Mutating a nanobody against profilin

The target is profilin: MNQIQVLLHTALIDSGHIEKCGLLIRDTSEIKTTSVGYKLEQSDVDTLVNAFNQPTALRKKGLYFNEVYYTCIRADNESIYAKENNRGLILIKTKVYILFGTFNDRMNPAIAIEAIEKLGDYFKAKEQQ

The starting nanobody, numbered sequentially along its chain: QVQLQESGGGLVQAGGSLRLSCTTSGFTSDILGLSWFRQAPGEEREFVGRILEFNGITRYADSVKGRFTISRDNAKNTFYLQMNSLKTEDTAVYYCAAGALEREGLYWGQGTQVTVSS

Every structure and binding outcome here is computed from models of the complex, and none is measured.

1. Problem: The nanobody's Arg50 packs against profilin Val6, while its Glu104 (through a backbone hydrogen bond) and Leu106 contact profilin Gln3. What happens with isoleucine in place of Arg50, histidine in place of Glu104 and phenylalanine in place of Leu106? Solution: Predicted affinity is about the same, so the starting design remains the running best. The pose shifts, adding backbone hydrogen bonds from the nanobody's CDR1 loop but losing Arg59's salt bridge to profilin Asp14. Gains and losses may cancel.

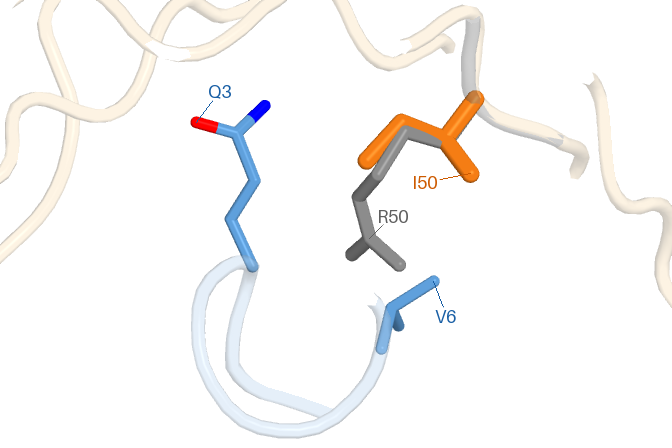
Isoleucine (orange) in place of Arg50 (gray, overlaid on the new pose), with profilin Gln3 and Val6 (blue). Only one of the repeated predictions is pictured each time, with dashes for its possible hydrogen bonds; the discussion ignores those that don't recur across predictions.

2. Problem: Glu104, in CDR3, bonds backbone to backbone with profilin Gln3. What does the shorter aspartate in its place do? Solution: This mutant is predicted to bind better and becomes the running best. Asp104 only grazes profilin Met1, Asn2 and Gln3, so the contacts leave the gain unexplained.

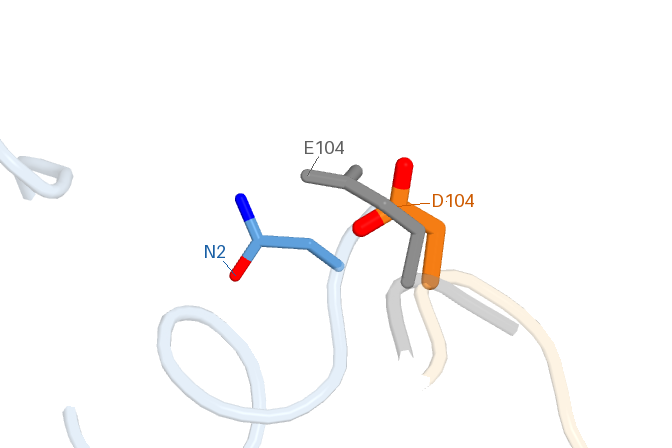
Aspartate in place of Glu104, beside profilin Asn2.

3. Problem: Leu32 touches profilin Gln3 and Tyr122; Phe54 lies against profilin Leu7, Ala11, Lys118, Leu119 and Tyr122; Arg59 pairs with profilin Asp14. What about phenylalanine in place of Leu32, aspartate in place of Phe54 and lysine in place of Arg59? Solution: The mutant ranks far lower, with no reliable pose. Burying a charge at position 54 is a plausible cause, though any of the mutations could contribute.

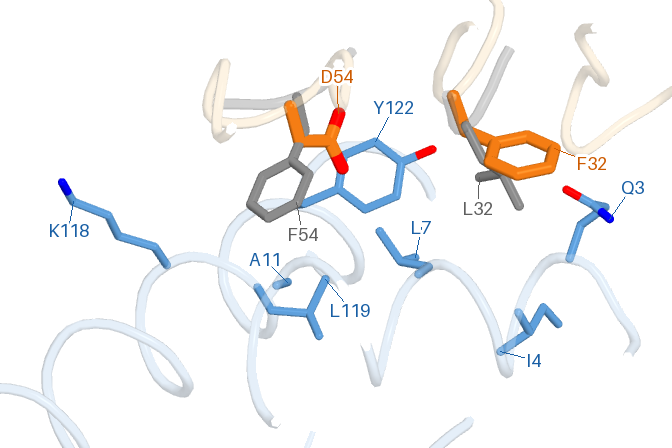
Aspartate in place of Phe54 and phenylalanine in place of Leu32, overlaid on the earlier pose near profilin Gln3, Leu7 and Tyr122.

4. Problem: Arg59 holds its salt bridge, Ala100 has no steady contact, and Asp104 brushes profilin's N-terminus. How do tyrosine in place of Arg59, asparagine in place of Ala100 and threonine in place of Asp104 fare? Solution: Predicted affinity is lower. In a shifted pose, Thr104 meets profilin Asn2 and Lys32, Asn100 grazes profilin Ile4, and Tyr59 finds no lasting partner. The new contacts may not repay the lost bridge.

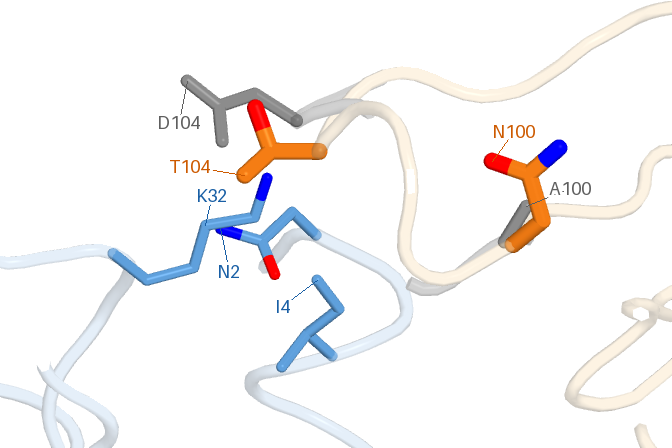
Threonine in place of Asp104 and asparagine in place of Ala100, in the new pose with profilin Asn2, Ile4 and Lys32.

5. Problem: Phe54, in CDR2, rests on a largely nonpolar patch of profilin's helices. What follows from asparagine in its place? Solution: The mutant is predicted to bind far worse and cannot be placed with confidence. A small polar amide probably cannot reproduce the ring's hydrophobic packing.

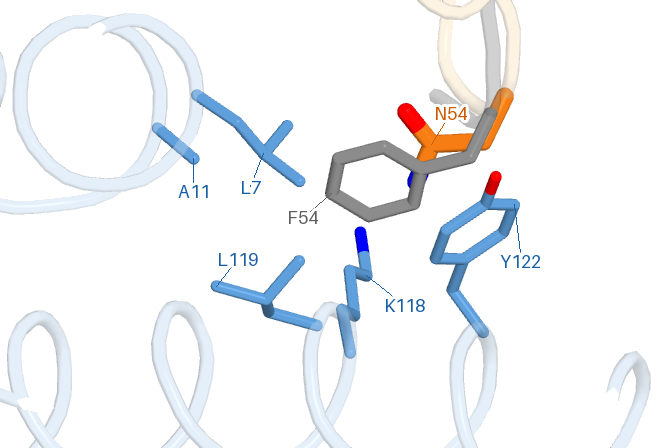
Asparagine in place of Phe54, overlaid on the earlier pose near profilin Leu7, Leu119 and Tyr122.

6. Problem: Phe54 covers that patch, Leu101 starts out against profilin Ile4, and Arg103 skims profilin Gln3. What about isoleucine in place of Phe54, phenylalanine in place of Leu101 and asparagine in place of Arg103? Solution: This combination ranks far lower, and its pose is uncertain. Losing the ring at 54 may matter, but the three effects are entangled.

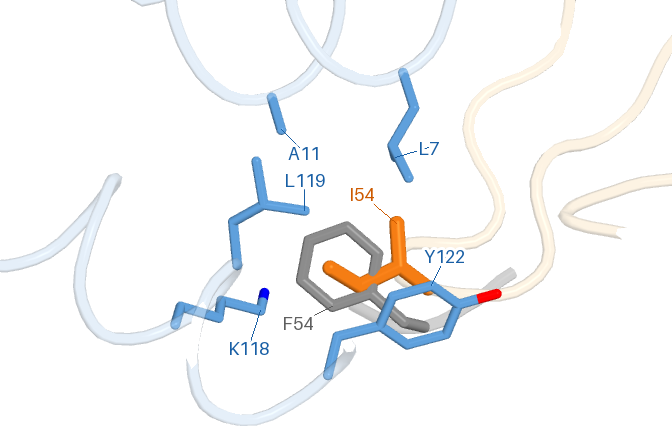
Isoleucine in place of Phe54, with profilin Leu7, Ala11 and Tyr122.

7. Problem: Glu53, in CDR2, makes no steady contact with profilin. Does aspartate in its place matter? Solution: Predicted affinity is lower. Asp53 lightly touches profilin Tyr122 and Lys126, and the nanobody's Ser29 and Ile31 gain hydrogen bonds, but its Asp30 stops packing against profilin Lys126. That loss may contribute, though the contacts give no clear explanation.

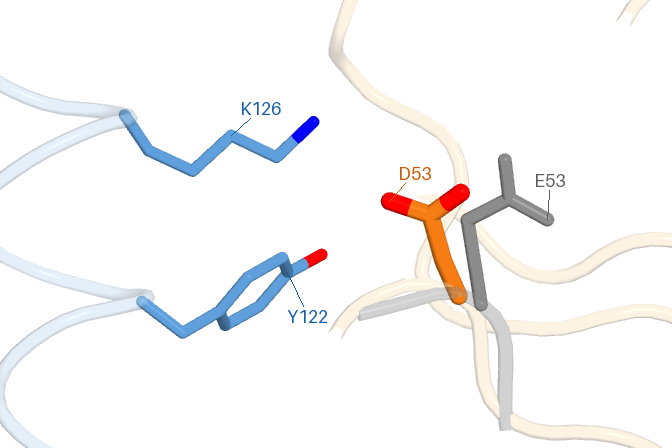
Aspartate in place of Glu53, with profilin Tyr122 and Lys126.

8. Problem: Asp30, in CDR1, packs against profilin Lys126 and forms a salt bridge with it. What does serine in its place do? Solution: The mutant is predicted to bind worse. Ser30 makes only a hydrogen bond to that lysine, probably a poor trade for the charge pairing.

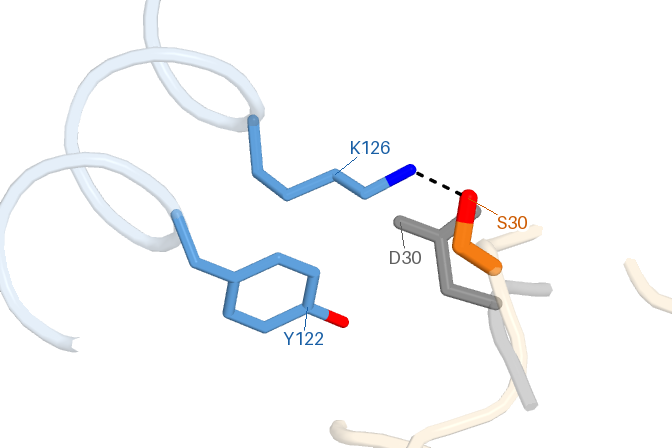
Serine in place of Asp30, with profilin Tyr122 and Lys126.

9. Problem: Phe54 sits against profilin Leu7, Leu119 and their neighbors. How does isoleucine in its place fare alone? Solution: It ranks lower, without a dependable pose. Hydrophobicity alone seems insufficient, as a smaller, branched side chain may not cover what the flat ring does.

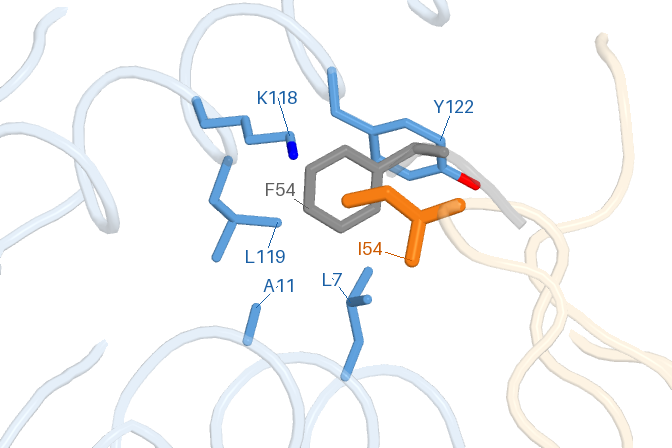
Isoleucine in place of Phe54, with profilin Leu7, Lys118 and Leu119.

10. Problem: Gly99, in CDR3, just reaches profilin Gln3. What happens with glutamate in its place? Solution: Predicted affinity is far lower, and no trustworthy pose emerges. There may be no room for a charged side chain, or the loop may need glycine's flexibility.

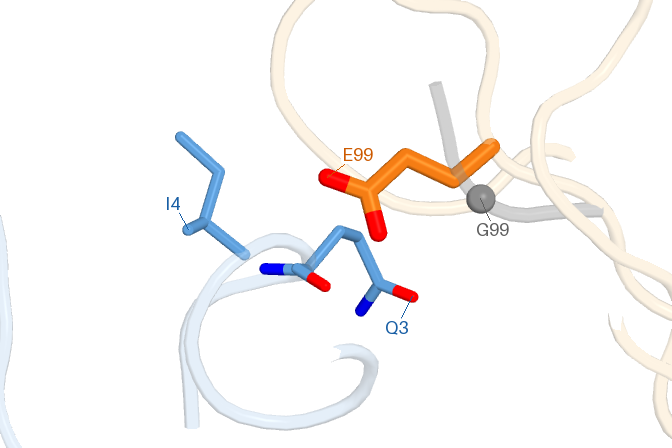
Glutamate in place of Gly99, overlaid on the earlier pose near profilin Gln3 and Ile4.

11. Problem: Asp30 pairs with profilin Lys126, Gly33 has no steady contact, and Ile57 grazes profilin Thr10. What about serine in place of Asp30, phenylalanine in place of Gly33 and valine in place of Ile57? Solution: The mutant ranks higher, and all three mutations join Asp104 in the running best. Ser30 hydrogen-bonds to and rests against profilin Lys126, Phe33 packs against profilin Gln3 and Val6, and Val57 keeps the light touch. Since Ser30 alone ranks lower, the added ring plausibly helps, although no mutant isolates it.

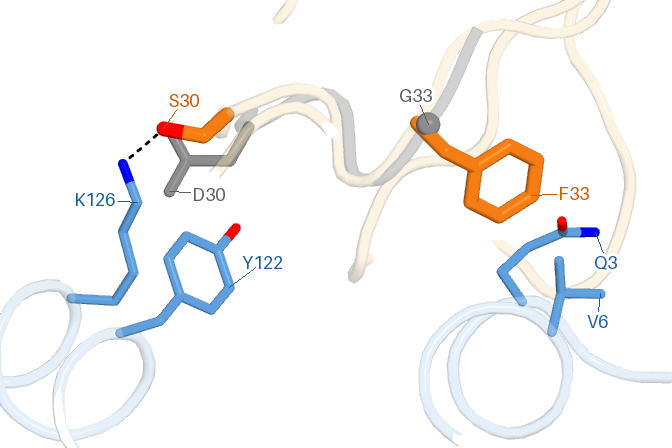
Serine in place of Asp30 and phenylalanine in place of Gly33, with profilin Gln3, Val6 and Lys126.

12. Problem: Phe54 occupies its nonpolar patch, while Arg103 and Gly105 brush profilin Gln3. What comes of valine in place of Phe54, leucine in place of Arg103 and serine in place of Gly105? Solution: The mutant is predicted to bind far worse, with its placement unresolved. Valine probably leaves the patch underfilled, and the CDR3 mutations may add to the cost.

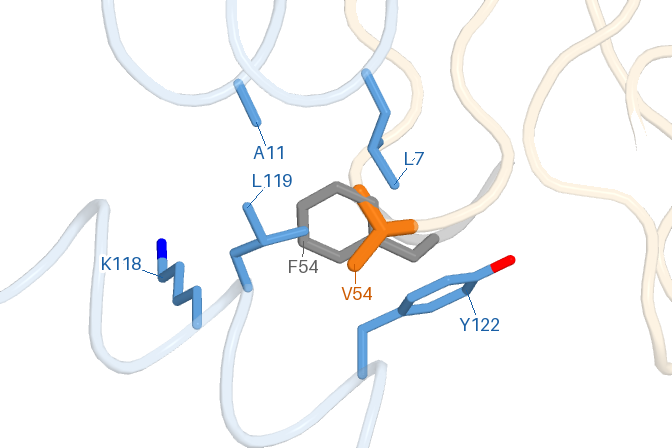
Valine in place of Phe54, with profilin Leu7, Leu119 and Tyr122.

13. Problem: Phe54 has the same partners, and Gly99 and Gly105 both skim profilin Gln3. How do methionine in place of Phe54, threonine in place of Gly99 and asparagine in place of Gly105 fare? Solution: Together they rank far lower and yield no reliable pose. Flexible methionine may mimic the ring poorly, or replacing the glycines may strain CDR3.

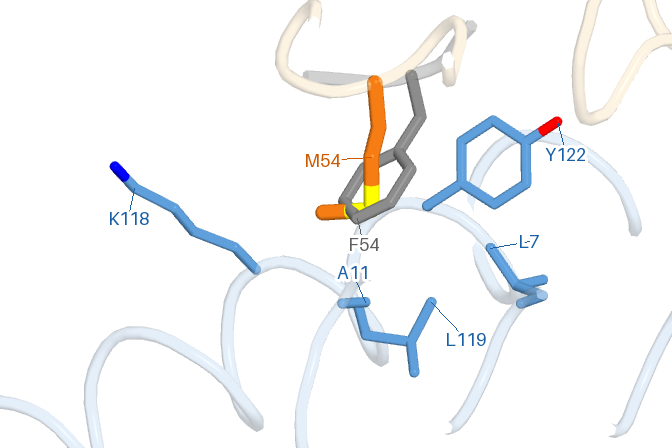
Methionine in place of Phe54, with profilin Leu7, Ala11 and Tyr122.

14. Problem: Ser30 bonds to profilin Lys126, Arg50 touches profilin Val6 and Thr10, and Leu52 lies on profilin Leu7, Thr10 and Ala11. What about tyrosine in place of Ser30, histidine in place of Arg50 and tryptophan in place of Leu52? Solution: Predicted affinity is far lower, and the pose is in doubt. The new rings may crowd a close-fitting surface, but none can be singled out.

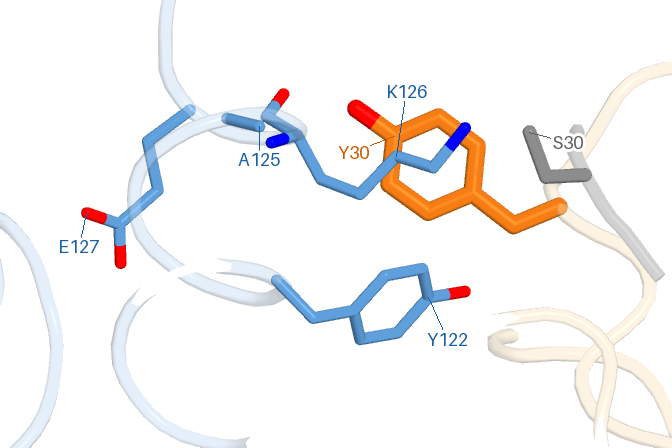
Tyrosine in place of Ser30, overlaid on the earlier pose near profilin Tyr122, Ala125, Lys126 and Glu127.

15. Problem: In the current running best, Glu53 still lacks a steady partner. What does aspartate in its place do here? Solution: The mutant is predicted to bind far better and becomes the running best. Asp53 packs against and hydrogen-bonds to profilin Tyr122. Ser29 bonds to profilin Lys126 as Ser30 lets go, Leu32 reaches profilin Leu7, and Arg50 bonds to profilin Thr10. The same mutation ranks lower in mutant 7, so the intervening mutations at 30, 33 and 57 apparently let the shorter acid fit.

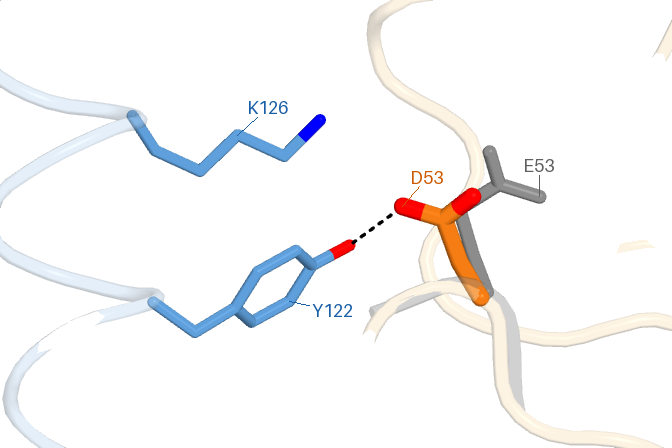
Aspartate in place of Glu53, beside profilin Tyr122 and Lys126.

The best design overall is mutant 15, which carries Ser30, Phe33, Asp53, Val57 and Asp104 and has a far higher predicted affinity than the start: QVQLQESGGGLVQAGGSLRLSCTTSGFTSSILFLSWFRQAPGEEREFVGRILDFNGVTRYADSVKGRFTISRDNAKNTFYLQMNSLKTEDTAVYYCAAGALERDGLYWGQGTQVTVSS

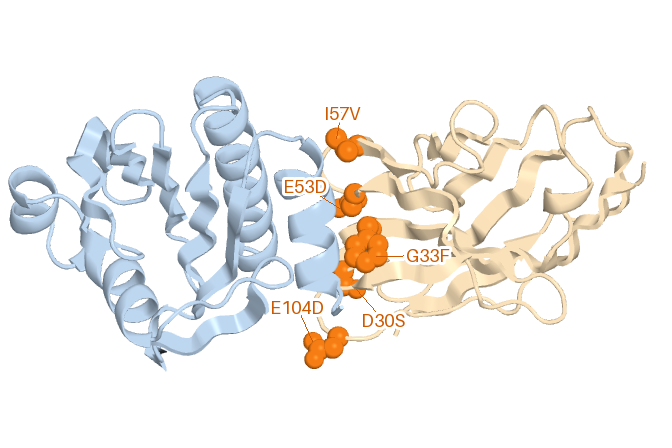
The final complex, with profilin pale blue, the nanobody pale orange and the mutated side chains as orange spheres.

What does profilin want from a binder? The predictions favor a hydrophobic center, with the nanobody's Phe54 and Leu52 covering the helical patch around profilin Leu7 and Ala11, flanked by Leu32 and Phe33. Polar contacts surround it: Arg59 pairs with profilin Asp14, Arg50 bonds to profilin Thr10, the CDR1 backbone holds profilin Tyr122 and Lys126, and the CDR3 backbone holds profilin Gln3. Short acids are favored at nanobody positions 104 and 53, the latter only in the design carrying Ser30, Phe33 and Val57.

The predictions argue most consistently against replacing Phe54, since every mutant lacking it ranks lower. They also disfavor glutamate at 99 and serine at 30 on its own and, less certainly, losing Arg59 or adding rings at 30, 50 and 52 together.